# Changing an Antibody Fv Against the Toxin RelG, One Variant at a Time

The target is RelG, a toxin protein from an unclassified member of the Bacteroidales; the sequence used here may be one domain of it. The binder is an antibody Fv, a heavy and a light variable domain. Structures and outcomes alike are computed, the outcomes resting on how a model rates each predicted interface, and nothing here is measured.

Target, RelG: MYNVIFSKKAEKMLNKLPNDYYRLIKRHISSLEQNPRPFGYCKLVGSDDKYRIRTGDYRVVYSIKDDVLTVKVIKIDHRSEVYRV

The site combines three pieces of the target. One is the strand N3, V4, I5 and F6, which runs into a loop at S7. The second is a helical stretch with K8, E11, L14 and N15. The third is a helix carrying Y22, K26, I29, S30 and E33. The surface is therefore mixed: greasy side chains (I5, F6, L14, I29) lie among charged ones (K8, E11, K26, E33).

Starting design, VH then VL: VH: DVQLQESGPSLVKPSQTLSLTCSVTGDSVQSNKWSWIRKFPGNRLEYMGYVKFFDLTYYNPSLKSRISITRDTSKNQYYLDLNSVTTEDTATYYCANGPLFYWGQGTLVTVSA VL: DIVLTQSPATLSVTPGNSVSLSCRASQSVGKGFHWYQQKSHESPRLLIKYISKRASGIPSRFRGRGRGTRFRLSINSVETEDFGMYFCQQLNTRLPTFGGGTKLEIK

Here is the predicted structure of the unmutated complex.
């Protein structure tokens, strides 16, 4: 079972989430304890240990350290569709 | 450096609620698991439970009808409430982080009439 | 629940000699297996994390090994500061459990 920890940036975002997203993100982050590579995860380009999962309009960016059974939630961002990708 | 410090009464009467506070510095109680462990006379260690992110809890089944673990993220503290204590609950109580790498100094709680 | 059985319960040793402490699990455990030292009137001190990784500041005379259901803590050339209680602990399941401890004492 992995230990999940949060960056300060991710903690601040948790405090701002709407209730429906809070519940959804809660479920997805909690599942990382048992499986840090769930269905729908993606490795971030240019990173050795960073990944993301999509949760509606939000993304959870995290890192995995398998040798110490640790997942760090780095940030939780609202996906913006305002700008070109 | 994570530091944890237990506080609360050292003497509790049978049938009362044992209530302890853990004050955390060097980390946030919002972001991790925060545990309570006790050591009985005779050196037996028992994991009691945790509170973690999203206020999720887990309690040792031997205690689950009597135990409550809560947190206050604004004070960076978390708490143990153990209801209906008996003399068998006399122990040294420790708070610790999720992987149990950092422990408080421990506080002896005696349950006696 | 995973039961951890430590043996022996007490181990008497002359400083300078080497010892090995045993911990057996009732079922297979993964990497979340740790060793702690606890001296009188102190809180537990992490020695070895994740089976074999020494914690910060732990002397190299402490070594952990094992897998599955069998784990050992070795102390090469025991020093006088090493006497005290040693606990194994697993953290792979929702309920962490501890061994009953081994008391290391001077012969």
């Amino acid at each position: 079972m992995y230990n999940v920890i949060f960056s300060k940036k991710a903690e601040k975002m948790l405090n701002k989430l709407p209730n429906d997203y809070y519940r959804l993100i809660k479920r997805h982050i909690s599942s990382l304890e048992q499986n840090p590579r769930p269905f729908g995860y993606c490795k971030l380009v240019g990173s050795d240990d960073k990944y993301r999962i999509r949760t509606g309009d939000y993304r959870v960016v995290y890192s995995i350290k398998d040798d110490v059974l640790t997942v760090k939630v780095i940030k939780i961002d609202h996906r913006s569709e305002v700008y070109r990708v | 450096d994570v530091q944890l410090q237990e506080s609360g009464p050292s003497l509790v009467k049978p049938s009362q609620t044992l209530s302890l506070t853990c004050s955390v510095t060097g980390d946030s109680v919002q972001s991790n698991k925060w545990s309570w462990i006790r050591k009985f006379p005779g050196n037996r260690l028992e994991y009691m439970g945790y509170v973690k992110f999203f206020d999720l809890t887990y309690y040792n089944p031997s205690l689950k009808s009597r135990i409550s673990i809560t947190r206050d993220t604004s004070k960076n503290q978390y708490y143990l409430d153990l209801n209906s204590v008996t003399t068998e609950d006399t122990a040294t109580y420790y708070c610790a982080n999720g992987p149990l790498f950092y422990w408080g100094q421990g506080t002896l709680v005696t349950v006696s009439a | 629940d995973i039961v951890l059985t430590q043996s022996p319960a007490t181990l008497s040793v002359t400083p300078g000699n080497s010892v090995s402490l045993s911990c057996r699990a009732s079922q297979s455990v993964g990497k979340g297996f740790h060793w702690y030292q606890q001296k009188s009137h102190e809180s537990p001190r992490l020695l070895i994390k994740y089976i074999s990784k020494r914690a910060s500041g732990i002397p190299s005379r402490f070594r952990g090994r094992g897998r599955g259901t069998r784990f050992r803590l070795s102390i090469n050339s025991v020093e006088t500061e090493d006497f005290g209680m040693y606990f194994c602990q697993q953290l792979n399941t929702r309920l962490p459990t501890f061994g009953g401890g081994t008391k290391l004492e001077i012969k």

Binder residues carry the prefix H: or L: and are numbered sequentially along each chain; target residues have no prefix. In the starting model, CDR-H1 lies near the strand and E11, while CDR-H2 places two phenylalanines, H:F53 and H:F54, on the greasy patch and pairs H:K52 with E33. The light chain touches a separate patch, D67 to L69. Each variant below is compared with the template, the best design so far.

1. The first variant is H:S28M/H:F53L. It is strongly disfavored by the calculation, and the template stays as it is. In the template, H:S28 in CDR-H1 only grazes E11, while H:F53 in CDR-H2 packs against V4, F6 and I29. The variant gives no reliable placement on the target, so its new contacts cannot be read. Leucine is greasy but lacks the flat ring of phenylalanine, which may matter here, though the pair does not show which change does the harm.

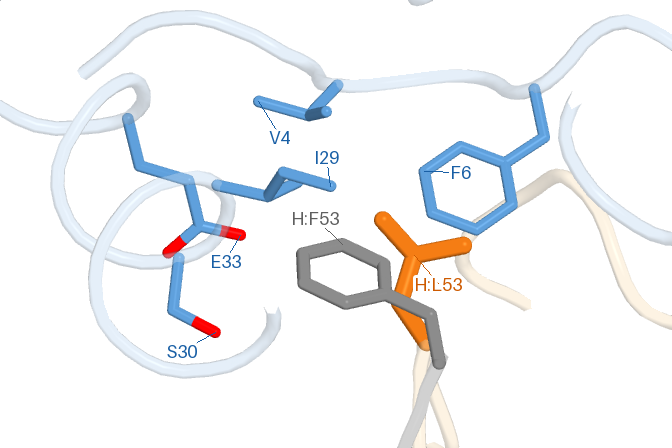
Close-up of H:F53L, with the old side chain in gray, the new one in orange and target residues V4, F6, I29, S30 and E33 in blue. Here and below, any dashes link polar atoms that lie close in one sampled model; the text goes by what most predictions agree on, which may be fewer bonds.

2. Next comes H:F54G/L:Y50Q. Predicted affinity decreases greatly, and the template is kept. H:F54 in CDR-H2 is packed among L14, Y22, I25, K26 and I29, and glycine has no side chain to replace it. On the light chain, L:Y50 in CDR-L2 packs on V68 and L69 and hydrogen-bonds to the backbone of V68. The model finds no dependable pose for the variant. Loss of the large ring at H:54 is a plausible cause, but the light-chain change is not separated from it.

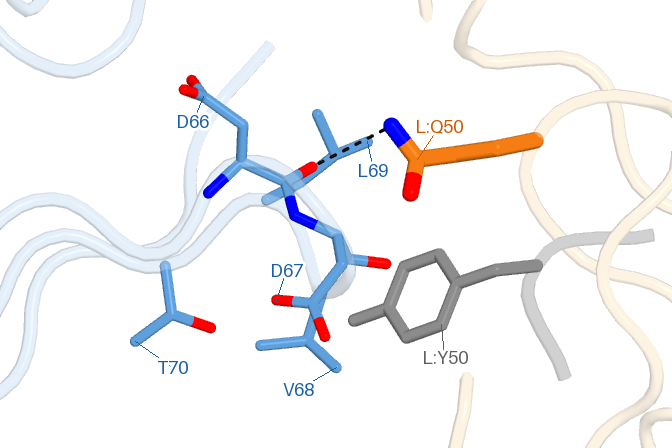
Close-up of L:Y50Q, with target residues D66, D67, V68, L69 and T70.

3. A single change follows, H:S28R. This variant outperforms the template in silico and becomes the new template. The small serine barely reached E11; the arginine forms a salt bridge with E11, packs on K8 and hydrogen-bonds to the backbone of F6. Nearby, H:N32 gains a hydrogen bond to N3 and H:F53 adds packing on S30. There are costs: H:Q30 loses its hydrogen bond to N15, and H:S31 loses its contacts with E11. The likely gain is a positive charge facing the negative E11.

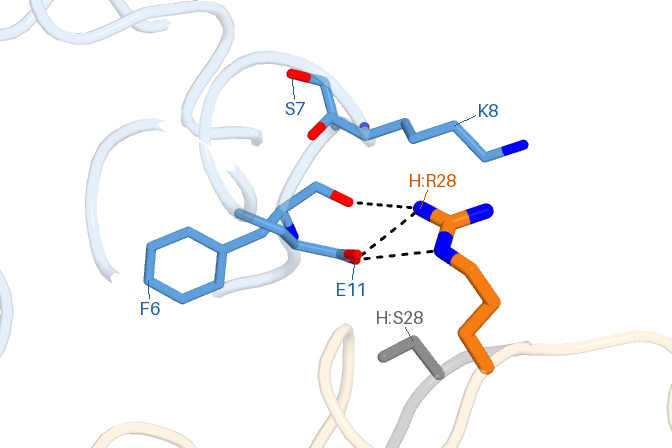
Close-up of H:S28R, with target residues F6, S7, K8 and E11.

4. With H:R28 in place, the next variant is H:F53V/L:N92W. It comes out behind in the prediction, so the template does not change. H:F53 packs on V4, F6, I29, S30 and E33, whereas the valine keeps only F6. In CDR-L3, L:N92 makes a backbone-to-backbone hydrogen bond with M1, and the tryptophan merely brushes that residue. H:F54 gains packing on F6 and I29 but loses I25, and H:R28 loses its bond to the F6 backbone. Valine is probably too small to cover what the ring covered, although the tryptophan may share the blame.

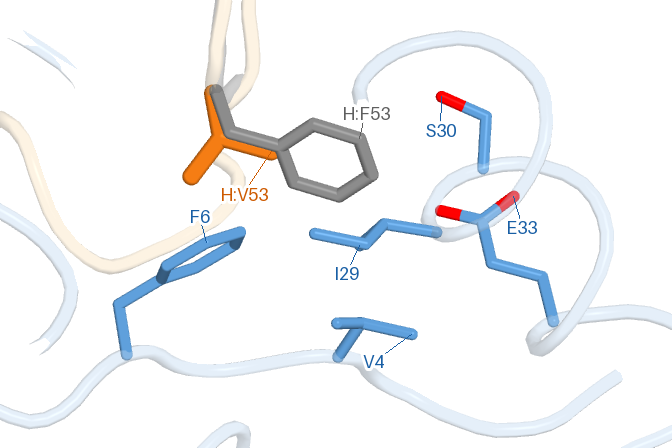
Close-up of H:F53V, with target residues V4, F6, I29, S30 and E33.

5. The variant H:R28Y/H:F53G changes both loops of the heavy chain. It is predicted to diminish binding severely, and the template is retained. Tyrosine carries no positive charge to pair with E11, and glycine cannot supply the broad packing of H:F53. No trustworthy bound arrangement emerges, so the new contacts stay unknown. Both losses would be expected to hurt, and their shares cannot be divided.

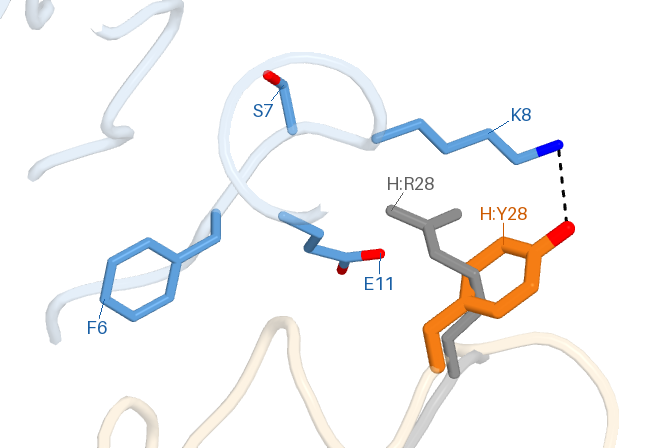
Close-up of H:R28Y, with target residues F6, S7, K8 and E11.

6. Two neighbors in CDR-H1 change together in H:S31G/H:N32W. The variant underperforms badly in silico, leaving the template in place. H:S31 packs on F6 and shares a backbone-to-backbone hydrogen bond with it; H:N32 hydrogen-bonds to N3 and packs on I5. The variant yields no settled pose. A bulky tryptophan may fit poorly where a smaller polar residue sat beside the strand, but the glycine could also contribute.

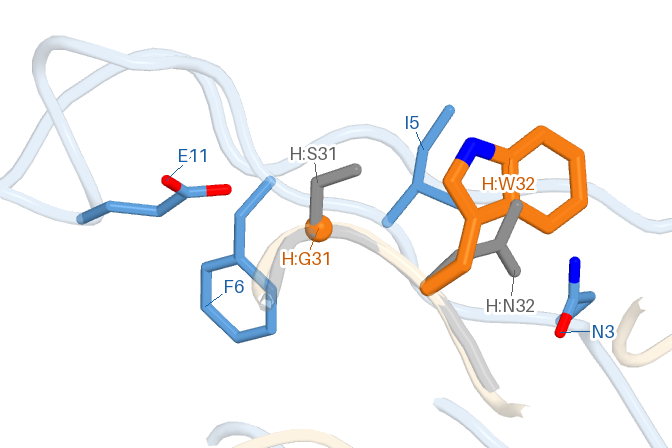
Close-up of H:S31G and H:N32W, with target residues N3, I5, F6 and E11.

7. In H:K52R/L:K31Y, one lysine on each chain is replaced. The calculation disfavors this variant by a wide margin, and the template carries on. H:K52 in CDR-H2 forms a salt bridge with E33, and L:K31 in CDR-L1 packs on L69. Arginine keeps the positive charge, so charge alone does not account for the drop. With the variant's pose unresolved and two changes present, the contacts leave the result unexplained.

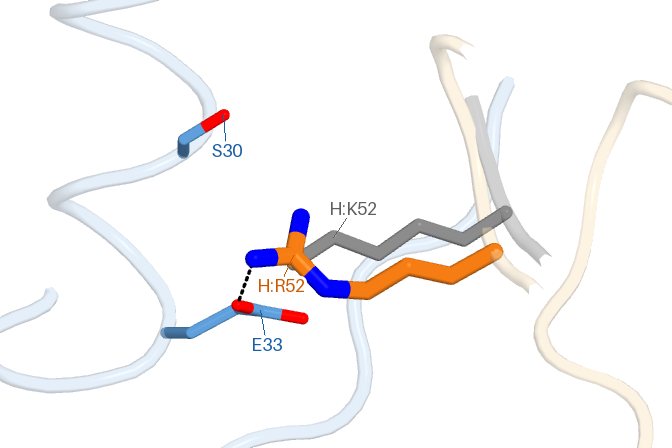
Close-up of H:K52R, with target residues S30 and E33.

8. The variant H:L56F enlarges a greasy side chain at the edge of CDR-H2. Predicted affinity decreases, and the template keeps leucine. Both the leucine and the phenylalanine pack on K26, so the direct contact is unchanged. The recorded losses lie elsewhere: H:F54 no longer packs on I25, and L:N92 gives up its backbone bond with M1. Why a change at H:56 should go with these shifts is not clear from the contacts.

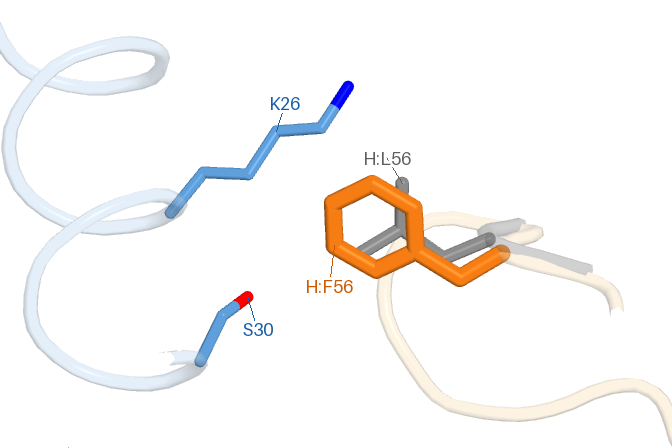
Close-up of H:L56F, with target residues K26 and S30.

9. H:Q30F/H:N32S again alters two CDR-H1 positions. The variant comes out ahead in the prediction, and both changes enter the template. H:Q30 packed only on E11; H:F30 packs on F6, E11 and L14. H:S32 keeps the hydrogen bond to N3 and adds a backbone-to-backbone one with V4, while giving up packing on I5. H:S31 now packs on I5 and its side chain bonds to the F6 backbone. H:F54 gains F6 but loses I25, and H:F53 loses I29. A greasy ring near F6 and L14 probably helps, but the two changes are not tested apart.

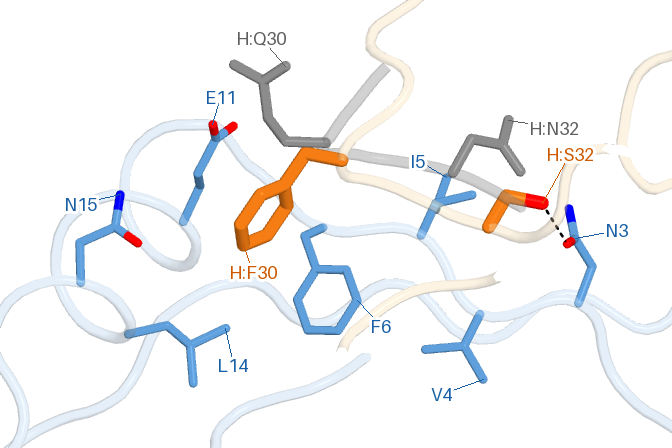
Close-up of H:Q30F and H:N32S, with target residues N3, V4, I5, F6, E11, L14 and N15.

10. Between those two positions, the variant H:S31L replaces a small polar residue with a larger greasy one. It is predicted to weaken binding greatly, so serine remains in the template. The leucine packs on F6 and E11, yet the serine's packing on I5 and its bond to the F6 backbone are gone. Neighbors lose contacts too: H:R28 its bond to the F6 backbone, H:F30 its packing on F6, and H:S32 its bond to N3. The added bulk probably disturbs a crowded loop.

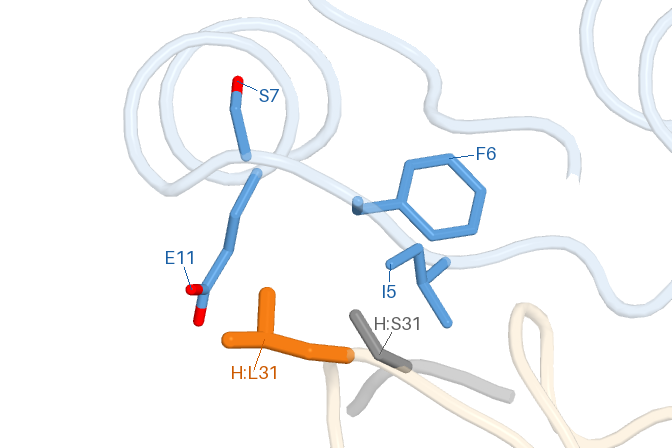
Close-up of H:S31L, with target residues I5, F6, S7 and E11.

11. H:F30Y adds just one hydroxyl group to the ring at H:30. The variant is disfavored by the calculation, and the template keeps phenylalanine. Tyrosine still packs on E11 and L14 but no longer on F6. H:S31 loses its packing on I5 and exchanges its side-chain bond to F6 for a backbone-to-backbone one, while H:S32 loses its backbone bond with V4. The extra polar group may suit this partly greasy spot less well.

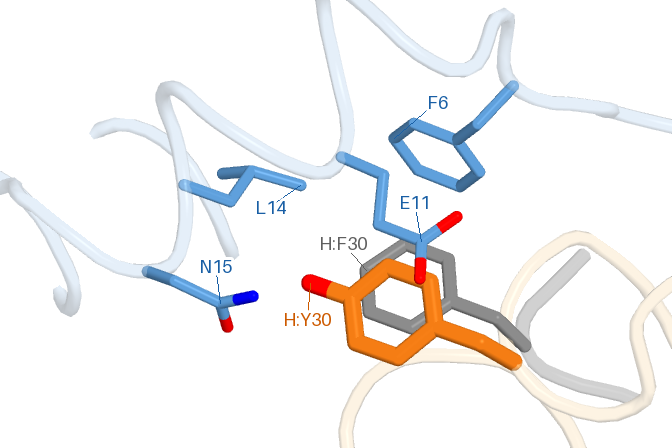
Close-up of H:F30Y, with target residues F6, E11, L14 and N15.

12. In H:S32Y/L:R94L, a CDR-H1 change is paired with one in CDR-L3. Predicted affinity decreases, and the template stands. H:Y32 packs on I5 but loses both hydrogen bonds of the serine, to N3 and V4. On the light chain, L:L94 packs on M1, which L:R94 scarcely met. The lost bonds to the strand are a likely cost, though the light-chain change cannot be ruled out as a contributor.

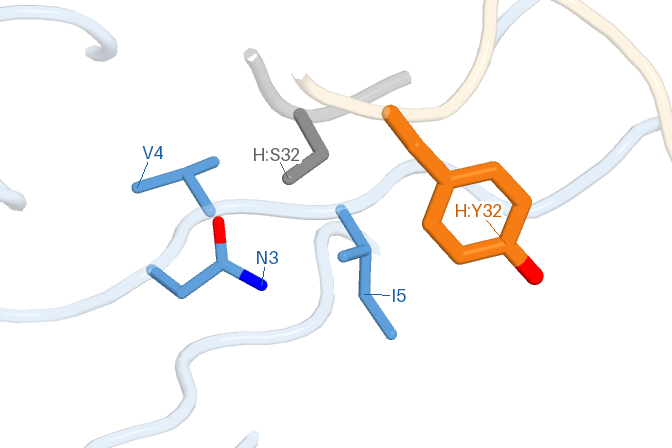
Close-up of H:S32Y, with target residues N3, V4 and I5.

13. H:F54V shrinks the central side chain of CDR-H2. This variant underperforms the template in silico, and phenylalanine is kept. Valine still packs on L14, Y22 and K26 but loses F6 and I29. H:F53 recovers packing on I29 and L:K53 gains a hydrogen bond to the D67 backbone, while H:S31 loses I5. The smaller side chain probably leaves part of the greasy patch uncovered.

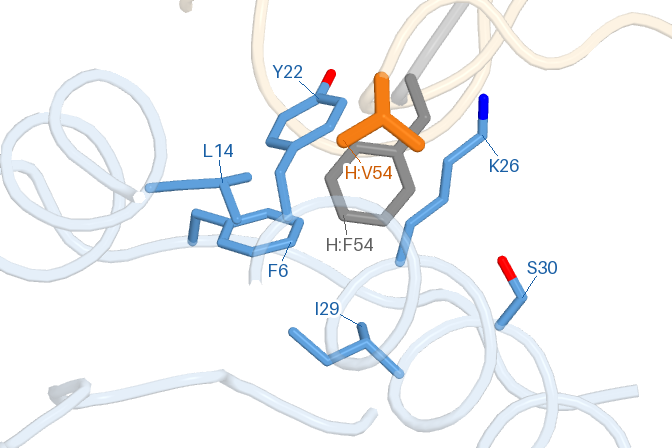
Close-up of H:F54V, with target residues F6, L14, Y22, K26, I29 and S30.

14. The variant H:K52I removes a charge from CDR-H2. It is predicted to diminish binding, and lysine stays in the template. H:K52 packs on E33 and forms a salt bridge with it; isoleucine hardly meets that residue. H:K33 forms a salt bridge with E33 instead, yet H:S32 loses its hydrogen bond to N3 and H:S31 its packing on I5. A greasy side chain is likely a poor partner for the negative E33.

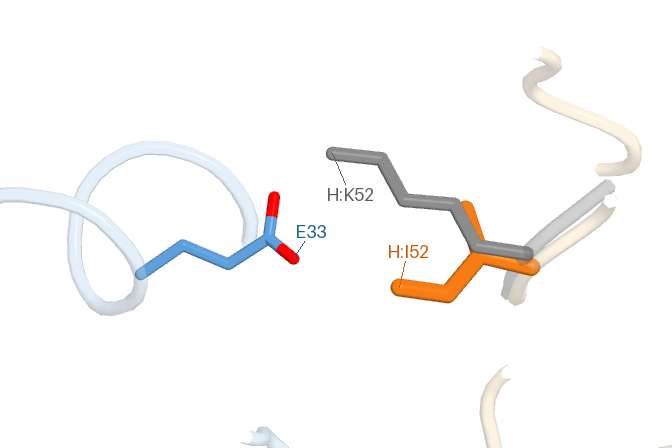
Close-up of H:K52I, with target residue E33.

15. H:L56F returns, now joined by a light-chain change, as H:L56F/L:Y50E. The calculation favors this variant, and both changes join the template. H:F56 packs on K26, just as H:L56 did. L:Y50 had packed on V68 and bonded to its backbone, whereas L:E50 holds no lasting contact with the target. The contacts do not explain the gain. H:L56F fared worse alone in an earlier template, so the benefit may depend on the partner change, the new surroundings or both.

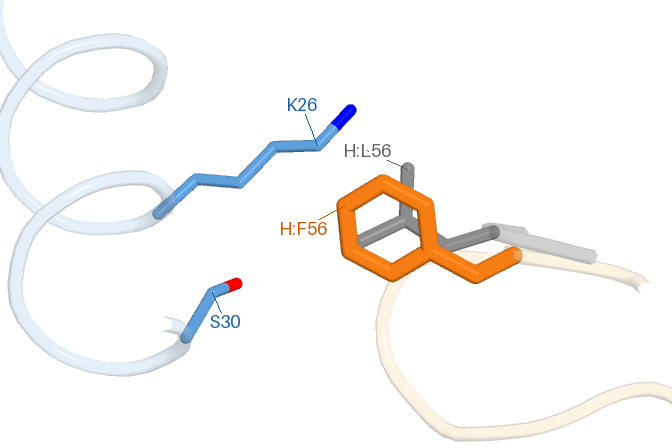
Close-up of H:L56F, with target residues K26 and S30.

16. H:R28G strips the side chain from the CDR-H1 arginine. Predicted affinity decreases sharply, and the arginine stays. In the template it packs on K8, bonds to the F6 backbone and forms a salt bridge with E11, none of which glycine's missing side chain could provide. The variant has no well-defined pose. As a lone change, it suggests that the predicted complex leans heavily on this arginine.

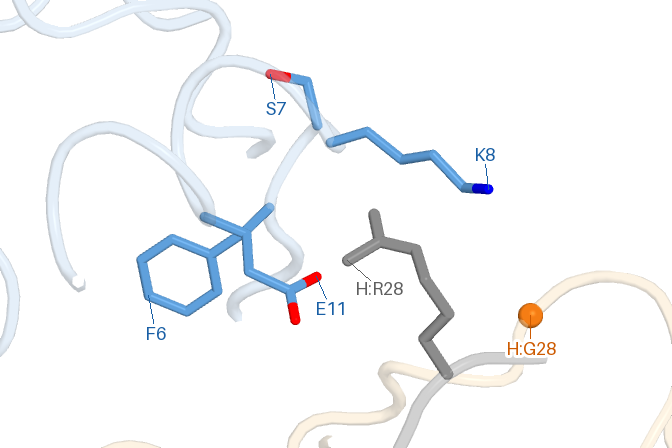
Close-up of H:R28G, with the variant laid onto the earlier design's pose and target residues F6, S7, K8 and E11.

17. H:F54W swaps one aromatic side chain for a larger one. The variant falls far behind in the prediction, and the template retains phenylalanine. H:F54 packs on F6, L14, Y22, K26 and I29; with tryptophan, the model no longer commits to a binding pose. Since the aromatic character is preserved, the greater size is the likelier problem.

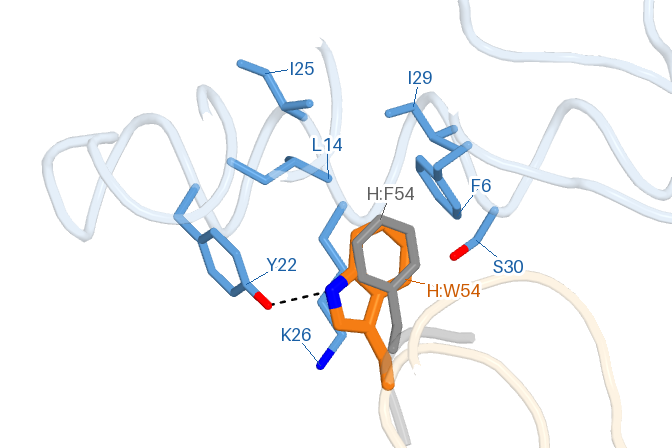
Close-up of H:F54W, with target residues F6, L14, Y22, I25, K26, I29 and S30.

The template left after this last comparison is the overall best. It differs from the starting design by H:S28R, H:Q30F, H:N32S, H:L56F and L:Y50E, and is predicted to bind far better, with a confidently modelled interface.

Final design, VH then VL: VH: DVQLQESGPSLVKPSQTLSLTCSVTGDRVFSSKWSWIRKFPGNRLEYMGYVKFFDFTYYNPSLKSRISITRDTSKNQYYLDLNSVTTEDTATYYCANGPLFYWGQGTLVTVSA VL: DIVLTQSPATLSVTPGNSVSLSCRASQSVGKGFHWYQQKSHESPRLLIKEISKRASGIPSRFRGRGRGTRFRLSINSVETEDFGMYFCQQLNTRLPTFGGGTKLEIK

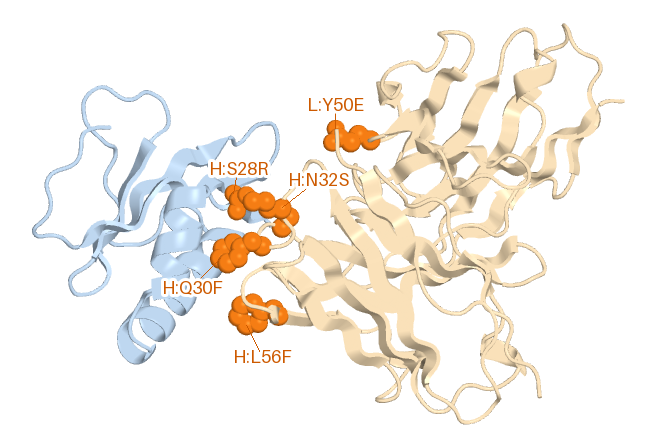
The whole final complex, with the target in pale blue, the binder in pale orange and the side chains that differ from the start as orange spheres.

What this target wants, as far as the predictions favor anything, is a heavy chain that matches its mixed surface piece by piece. In the final model the heavy chain carries the main contacts. H:28 favors arginine, whose charge suits E11; glycine there is predicted to be very costly, and methionine and tyrosine fared badly only alongside other changes. H:30 favors phenylalanine against F6 and L14, with tyrosine less favored.

H:31 and H:32 favor small polar serines beside the strand. Leucine at H:31 is strongly disfavored, while the evidence against glycine there, and against tryptophan or tyrosine at H:32, comes from paired changes.

H:54 favors phenylalanine in particular: valine appears too small and tryptophan too large. H:53 also seems to want phenylalanine, but every replacement tried there came with a second change. H:52 favors lysine opposite E33; isoleucine is disfavored, and arginine remains unresolved because it was never tested alone.

Phenylalanine at H:56 is favored only together with L:Y50E, so neither change is a dependable rule by itself. The main things to avoid are losing the charges that face E11 and E33, leaving the greasy patch half covered, and crowding the serines next to the strand.